The starting design is a 67-residue helical minibinder, modelled against a DUF4440 domain-containing protein from Rhodobacterales.

Target sequence: MKQVLASLLMLSLPQLSFAQGHTMTPDQQAALDLISGMTAAFQTGDIDTVMNSYENKAAVAFEPGAPTTTTEEQIALFTAWSASKPSFSYPNGHEVITVGDLSLHIAPWVMQAKTPDGELVEQSGLSVAVLRRQQDGSWRMVIDNPHGGRLLAE

Starting binder: MSKEERAYRAIKRFLERQVRRHARTPEGRRRLRRIFLLMKPGVEEELGPENPKLVEDYERALREVAR

Backbone model:
């Protein structure tokens, strides 16, 4: 027998890290799993999986107030950022609200990464993402705004 | 427009917007320096072989925010 069992055990670990103690509905869990999978792919530079987490023409706000819907621009920016090997955490958990074919994901995030000179850099923000159920039942993002808290500051 | 030219324009527009928004204060420039350093390996190693002009422009932007 081969390592398939070890692979299945590894796949279950991200769900154990869902930390807020909520029992999610299957739809809420599926939307959260998409976000968690995209985050993991981004942390390892798997840009194909990152891009497969979005609908075509999804809006991604790499900067506040300047979302892009252009696939090639998204690929370039994700490529440039992912090479820093960022590490994301969600110390206050996730909120998922689902109605029909739409889900809203809200989560404060913290990112750590190192510059080439070894300086540890930390950033934080508020993820606000809209996901839509696809024909095959999977979920994909249509809006990804990691700067959802910017208007709370003066 | 080629895939390489689209990547060039995307990164260049991002840099220009970041500088315009944040480079007017010393604290903003220090933040930009760190961000630009984080992205530098991706620009140079992943995008740069097909975009030497991008690498040149990126290095210039990094020098500007380090002033």
């Amino acid at each position: 027998m081969k390592q398939v069992l070890a692979s299945l055990l590894m796949l279950s670990l991200p769900q154990l890290s869902f930390a807020q103690g909520h029992t999610m509905t299957p739809d809420q869990q599926a939307a959260l799993d998409l976000i968690s999978g995209m985050t993991a792919a981004f942390q390892t530079g798997d840009i194909d999986t990152v891009m497969n987490s979005y609908e075509n023409k999804a809006a991604v706000a790499f900067e506040p107030g300047a979302p892009t819907t252009t696939t090639e621009e998204q690929i370039a920016l994700f490529t440039a950022w992912s090479a820093s090997k960022p590490s994301f955490s969600y110390p206050n958990g996730h909120e998922v609200i689902t109605v029909g074919d739409l889900s809203l994901h809200i989560a404060p995030w913290v990112m750590q990464a190192k510059t080439p000179d070894g300086e540890l850099v930390e950033q934080s923000g508020l993820s606000v993402a809209v996901l839509r159920r696809q024909q095959d039942g999977s979920w994909r993002m249509v809006i990804d705004n990691p700067h959802g808290g910017r208007l709370l500051a003066e | 427009m080629s895939k390489e030219e689209r990547a060039y324009r995307a990164i260049k527009r991002f840099l220009e917007r970041q500088v315009r928004r944040h480079a007017r204060t010393p604290e903003g420039r220090r933040r930009l320096r760190r961000i630009f350093l984080l992205m530098k390996p991706g620009v140079e190693e992943e995008l740069g072989p097909e975009n030497p002009k991008l690498v040149e422009d990126y290095e210039r932007a990094l020098r500007e925010v380090a002033r």

The binder's first helix lies against the target's helical residues E72, E73, A76 and L77 and reaches a loop carrying E63. Its second helix meets the target's T79, A80, W81 and S84, along with the strands and loop running from A113 to V121. All structures and binding effects here are computed, and none is measured. Each step mutates the baseline, meaning the best design so far.

Step 1. What does Q18R, adding a positive charge to the binder's first helix, do?

Prediction: Binding is weaker. Q18 packs against the target's E63 and hydrogen-bonds to it; arginine keeps the packing and forms a salt bridge instead, while binder R33 loses its bridge to target E119. Binder R17 and R21 already pair with E63, so another positive charge may have little to offer.

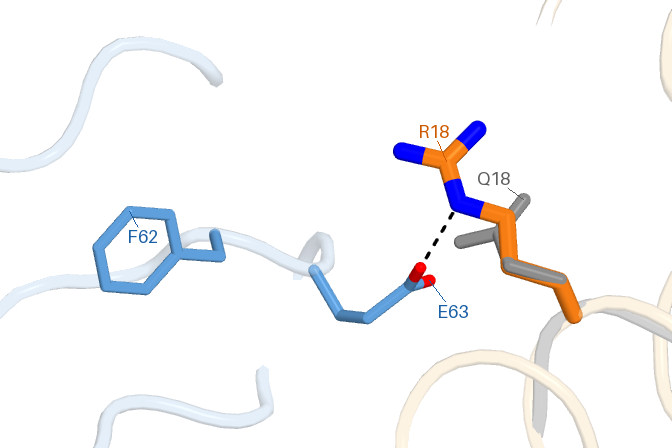
Q18R near target F62 and E63, with the old side chain gray, the new one orange and target residues blue, as in all close-ups. Each close-up shows one of several predicted models, with close polar atoms joined by dashes; the description keeps to bonds found in a majority of the models.

Step 2. What if F14Y puts a hydroxyl on an aromatic ring in the same helix?

Prediction: The modelled interaction is about the same. The ring stays on target L77 but trades E63 for F62, and binder R21 loses its salt bridge to E63. Either aromatic residue seems acceptable, and the baseline keeps F14.

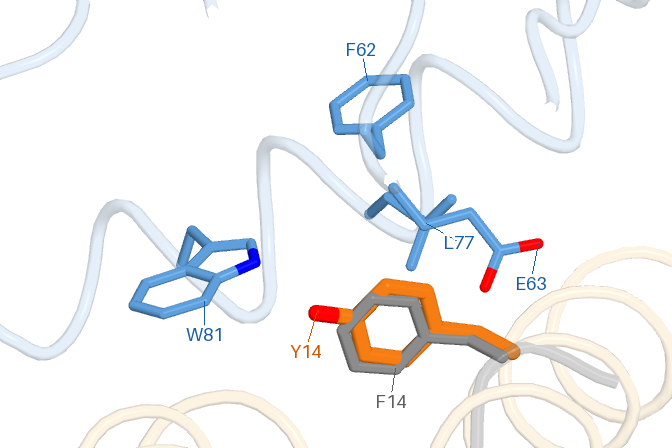
F14Y with target F62, E63, L77 and W81.

Step 3. How does A10V, a larger, branched residue one turn earlier, compare?

Prediction: It scores below the baseline. Alanine rests on target E73, and valine also reaches A76 and L77, but binder I11 loses both of those partners and L47 leaves target T79. New contacts from binder F14 to target F62 and from R34 to target E119 do not compensate. The extra bulk probably displaces packing that already works.

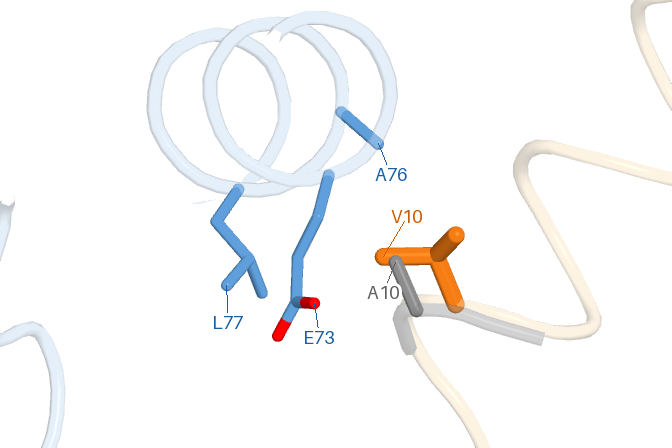
A10V beside target E73, A76 and L77.

Step 4. Does E46Q, removing a charge from the second helix, make a difference?

Prediction: Hardly any. Glutamine sits against target T79 just as glutamate does, which suggests that this contact does not depend on charge. E46 stays.

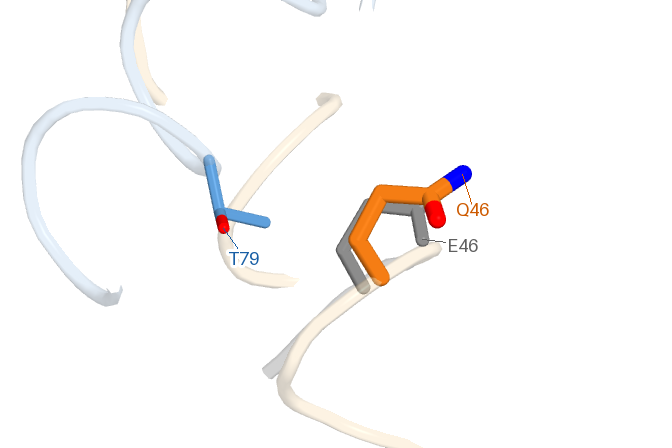
E46Q next to target T79.

Step 5. What follows when I11V shortens a first-helix side chain by one carbon?

Prediction: The modelled interaction weakens. Isoleucine packs against target A76 and L77, whereas valine only grazes them, and binder Q18 loses its hydrogen bond to target E63. This nonpolar patch appears to need the longer reach.

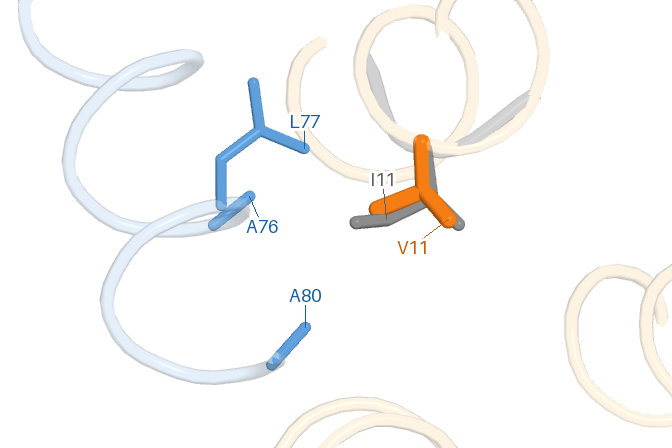
I11V with target A76, L77 and A80.

Step 6. And E56A, in the binder's third helix?

Prediction: The variant is level with the baseline and is not kept. Neither residue has a lasting contact with the target. The hydrogen bond from binder Q18 to target E63 disappears here too, so losing that bond alone need not be costly.

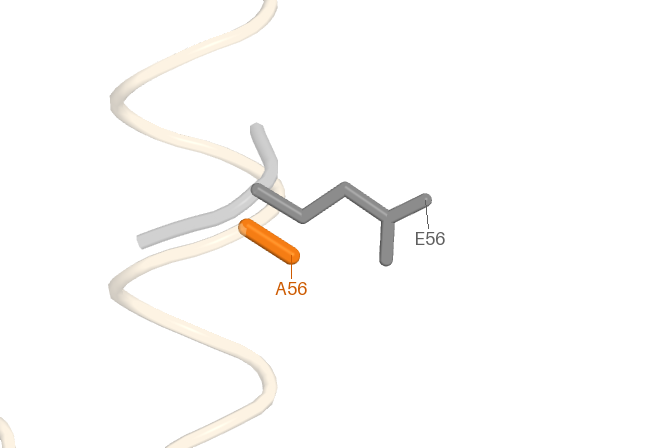
E56A, with no target residue close enough to draw.

Step 7. What happens when A10K+Q18R places two more positive charges on the first helix?

Prediction: Binding is far weaker. Lysine contacts target E73 as alanine does, without forming a salt bridge, and R18 gives up glutamine's hydrogen bond and merely brushes the target loop from F62 to P64. Binder R6 leaves target E72 and R13 loses its bridge to E73, although R33 gains one to target D117. Q18R is unfavorable alone; the larger drop suggests that lysine adds to the trouble, perhaps through crowding, as with valine.

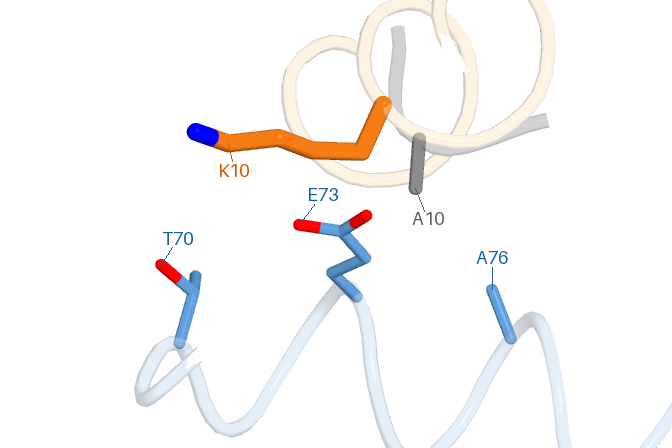
A10K near target T70, E73 and A76.

Step 8. How does V43L, a longer nonpolar residue in the second helix, fare?

Prediction: It scores below the baseline. Valine lightly touches target A80, but leucine finds no stable partner. Binder P41 gains target A83, while binder R34, L38 and M39 lose packing against target E119, K114 and A80, respectively. The larger side chain may shift how the helix sits.

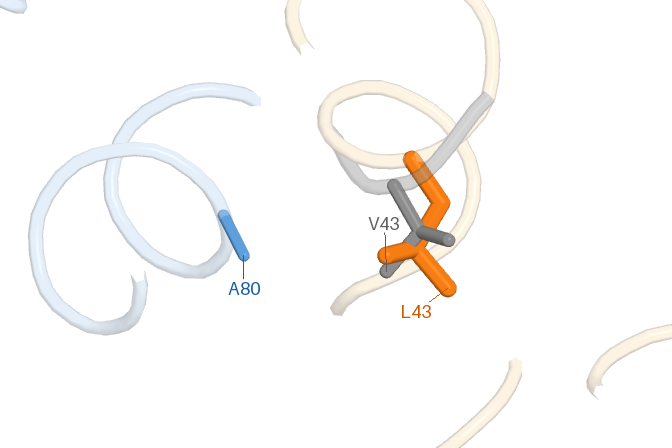
V43L beside target A80.

Step 9. What about L47W, bringing a large ring into that helix?

Prediction: The modelled interaction becomes much weaker. Leucine contacts target T79, and tryptophan spreads onto A76 and A80 as well. Meanwhile, binder I11 loses target L77 and R13 loses its salt bridge to target E73. The ring plausibly acts as a wedge, gaining surface at the first helix's expense.

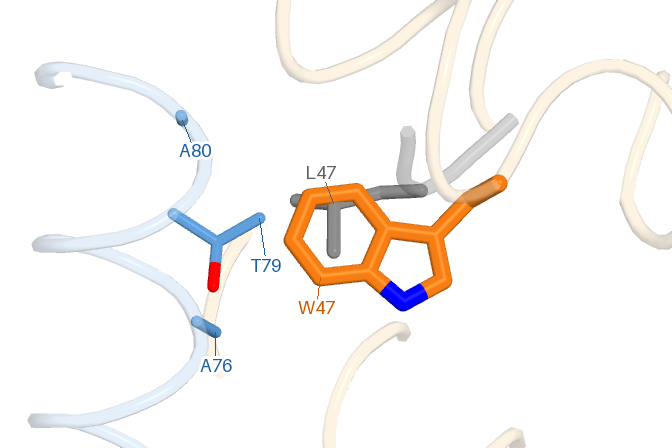
L47W with target A76, T79 and A80.

Step 10. What does K12A, trimming a charged side chain from the first helix, do?

Prediction: Binding is stronger, and K12A joins the baseline. Neither lysine nor alanine holds a contact with the target. Binder F14 gains target F62 and R34 gains a salt bridge to target E119, but the unfavorable A10V shows the same gains, so these contacts do not settle the cause. Alanine's preference for helices, or reduced repulsion in a strongly positive helix, could help indirectly.

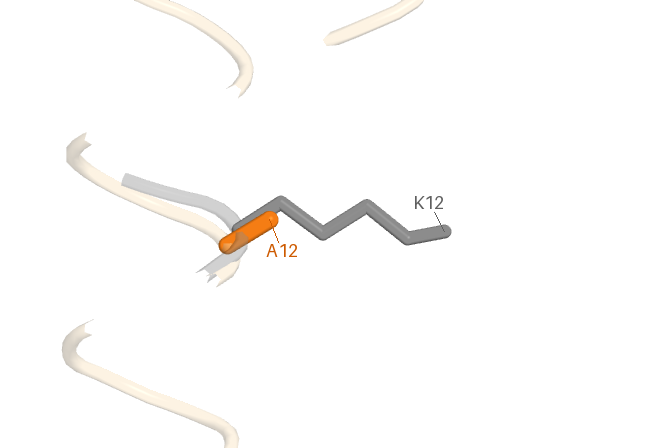
K12A, with no target residue near enough to be shown.

Step 11. What comes of L38R+P41E, introducing opposite charges into the second helix?

Prediction: The pair scores far below the baseline, and the binder cannot be placed with confidence. In the baseline, L38 nestles among target W81, A113, K114, T115 and V121, while P41 rests on target P116. Burying charges on this largely nonpolar surface is probably costly, though the two mutations cannot be judged separately.

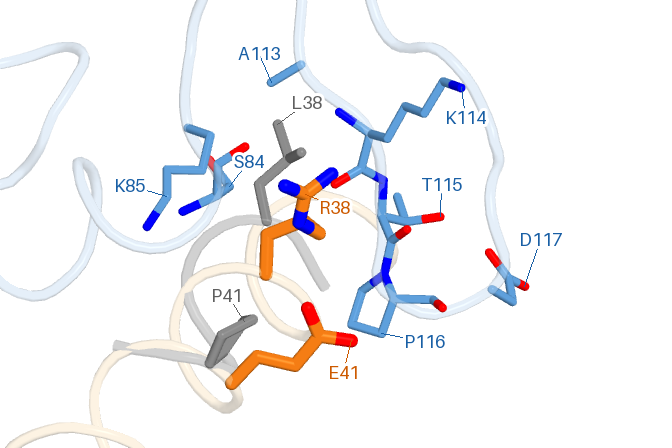
L38R+P41E laid onto the baseline's pose, with target S84, K85 and A113 through D117.

Step 12. How does R6Y+R20E, replacing arginines near either end of the first helix, compare?

Prediction: The modelled interaction gets stronger, and both mutations enter the baseline alongside K12A. Where R6 packs only against target E72, tyrosine also covers T70 and E73. Position 20 has no persistent target contact before or after. Binder R9 gains a salt bridge to target E73, while R17 loses its bridge to target E63. The broad ring may fit this surface better, and E20 may ease repulsion within the helix, but neither is tested alone.

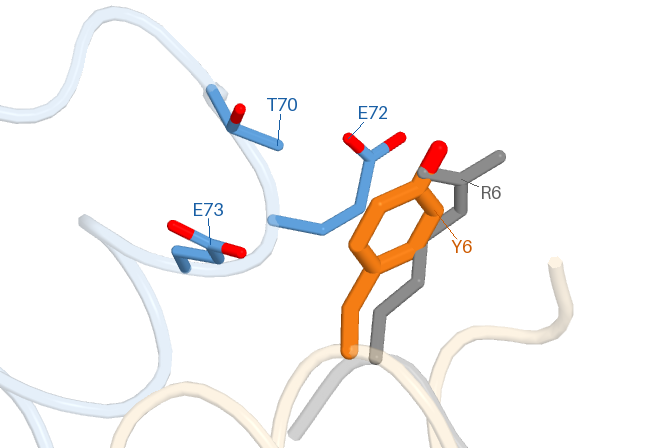
R6Y beside target T70, E72 and E73.

Step 13. What does F14Y do on this new baseline?

Prediction: Binding is again essentially unchanged. Both rings contact target F62, E63, L77 and W81. Tyrosine adds a hydrogen bond to W81, while binder Y6 loses target E73. The new bond may only repay the cost of taking the hydroxyl out of water, and F14 stays.

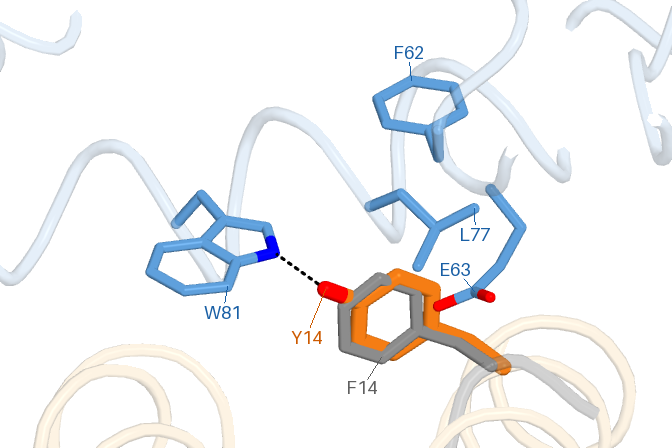
F14Y among target F62, E63, L77 and W81.

Step 14. What if R33H puts a shorter, mostly neutral residue in the second helix?

Prediction: It scores about even with the baseline. Arginine's salt bridge to target E119 goes, and histidine makes no regular contact in its place. The bridge seems dispensable, perhaps because binder R34 also pairs with E119. The baseline retains R33.

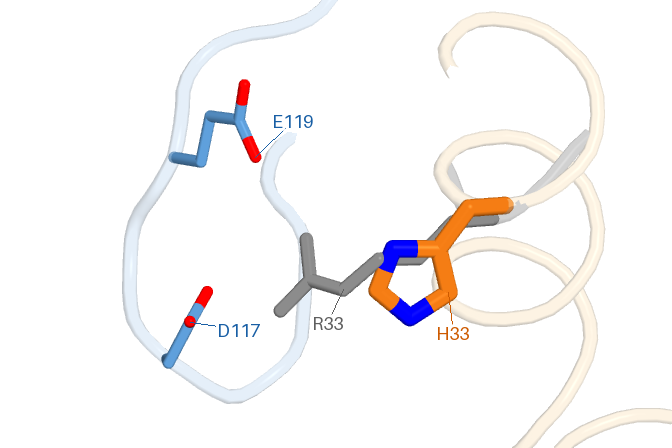
R33H near target D117 and E119.

Step 15. And R34Y+M39V, further along that helix?

Prediction: The modelled interaction holds steady, and neither mutation is kept. Tyrosine preserves arginine's packing on target E119 and V121, with a hydrogen bond to E119 replacing the salt bridge. Valine keeps methionine's contact with target W81 and adds A80. Elsewhere, binder R17 replaces R21 in bridging to target E63, K40 reaches target P116, and L38 loses target S84 and K114. These exchanges may simply balance out.

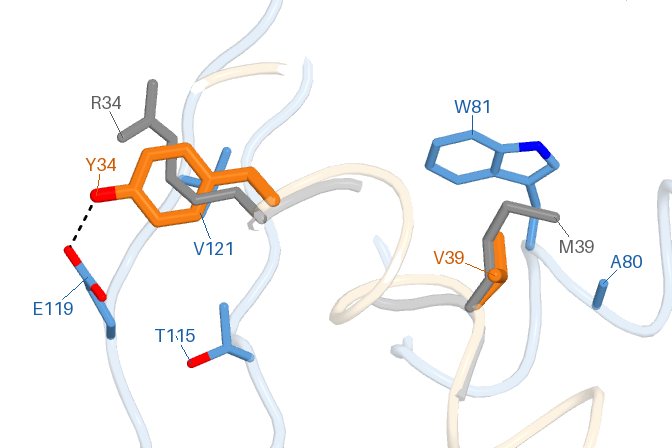
R34Y+M39V with target A80, W81, T115, E119 and V121.

Step 16. How does L38Y+P41G, an aromatic ring paired with a flexible glycine, fare?

Prediction: Binding is far weaker, with no reliable placement of the binder. The baseline's L38 fits between target W81, S84 and the neighboring strands, and its P41 meets target P116. Tyrosine may be too large or polar for that space, while glycine removes proline's ring and rigidity. As in step 11, either mutation or both could be responsible.

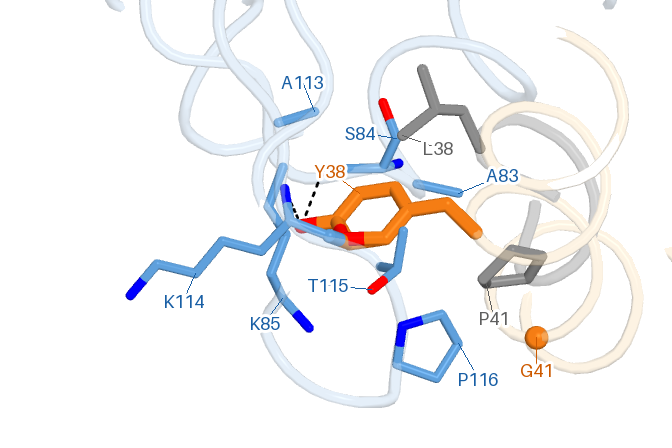
L38Y+P41G near target A83 through K85 and A113 through P116.

Step 17. What happens when L37G removes the side chain next door?

Prediction: There is no appreciable change. Leucine packs against target T115, whereas glycine only skims T115 and P116, and binder Y6 loses target E73. The leucine contact appears to contribute little, though L37 remains in the baseline.

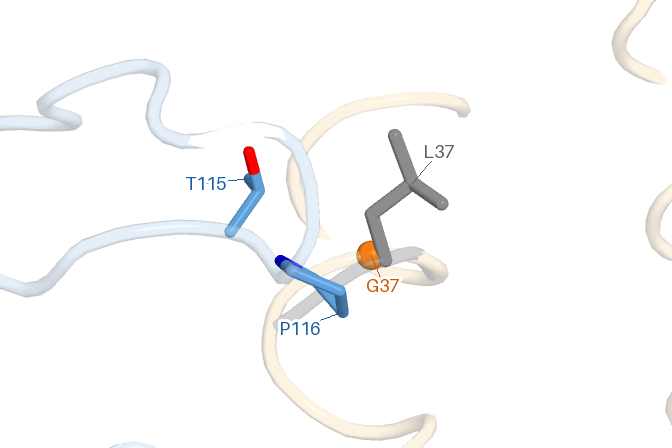
L37G beside target T115 and P116.

Step 18. What does A7G, removing a methyl group from the first helix, do?

Prediction: The variant scores far below the baseline. Alanine only just reaches target A76, and glycine makes similarly faint contact with A76 and E72. Binder Y6 loses its packing on target E73 and R9 its salt bridge to that residue, while R17 regains a bridge to target E63. The local contacts hardly explain so large a drop; glycine may loosen the helix that positions Y6 and R9.

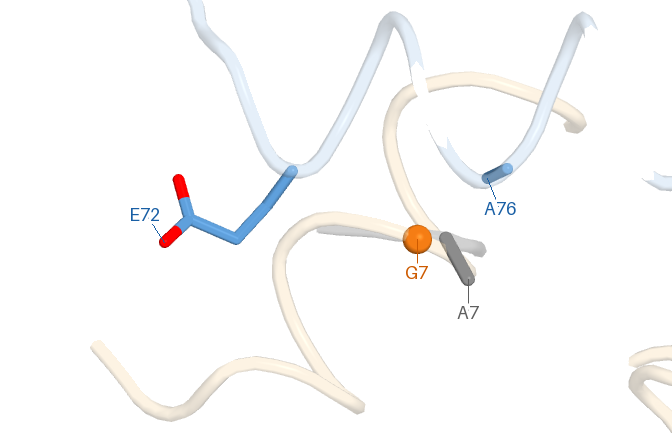
A7G near target E72 and A76.

The best design is the one from step 12, carrying R6Y+K12A+R20E. Its predicted binding is far stronger than the starting design's, and its interface is modelled with confidence.

Final binder: MSKEEYAYRAIARFLERQVERHARTPEGRRRLRRIFLLMKPGVEEELGPENPKLVEDYERALREVAR

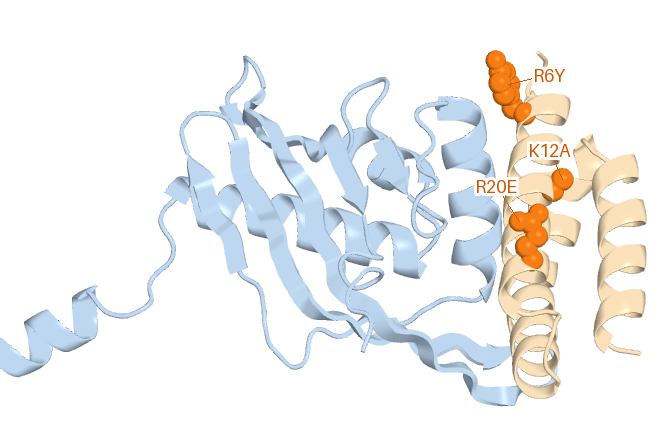
The whole final complex, with the target pale blue, the binder pale orange and side chains that differ from the start as orange spheres.

So what does this target want from a binder? On the first helix, the predictions favor alanine at 7 and 10, isoleucine's reach at 11, and an aromatic ring at 14 against target F62, L77 and W81. Binder R9 and R13 pair with target E73, while R21 and a neutral Q18 meet target E63. Tyrosine at 6, lying over target T70, E72 and E73, is favored in combination with glutamate at 20. Alanine is preferred to lysine at 12, a reminder that positions outside the interface can matter.

On the second helix, the predictions favor keeping L38 and P41 together, with leucine between target W81 and the strands and proline against target P116. Binder I35 and M39 add nonpolar packing on W81, and moderate side chains suit 43 and 47. Positions 33, 37 and 46 tolerate the changes tried, as do 34 and 39 as a pair.

The models argue against extra bulk at 10, 43 or 47, a shorter side chain at 11, glycine at 7, and arginine at 18, despite the acidic target residue beside it. They favor a close fit of both helices over a new contact that disturbs its neighbors.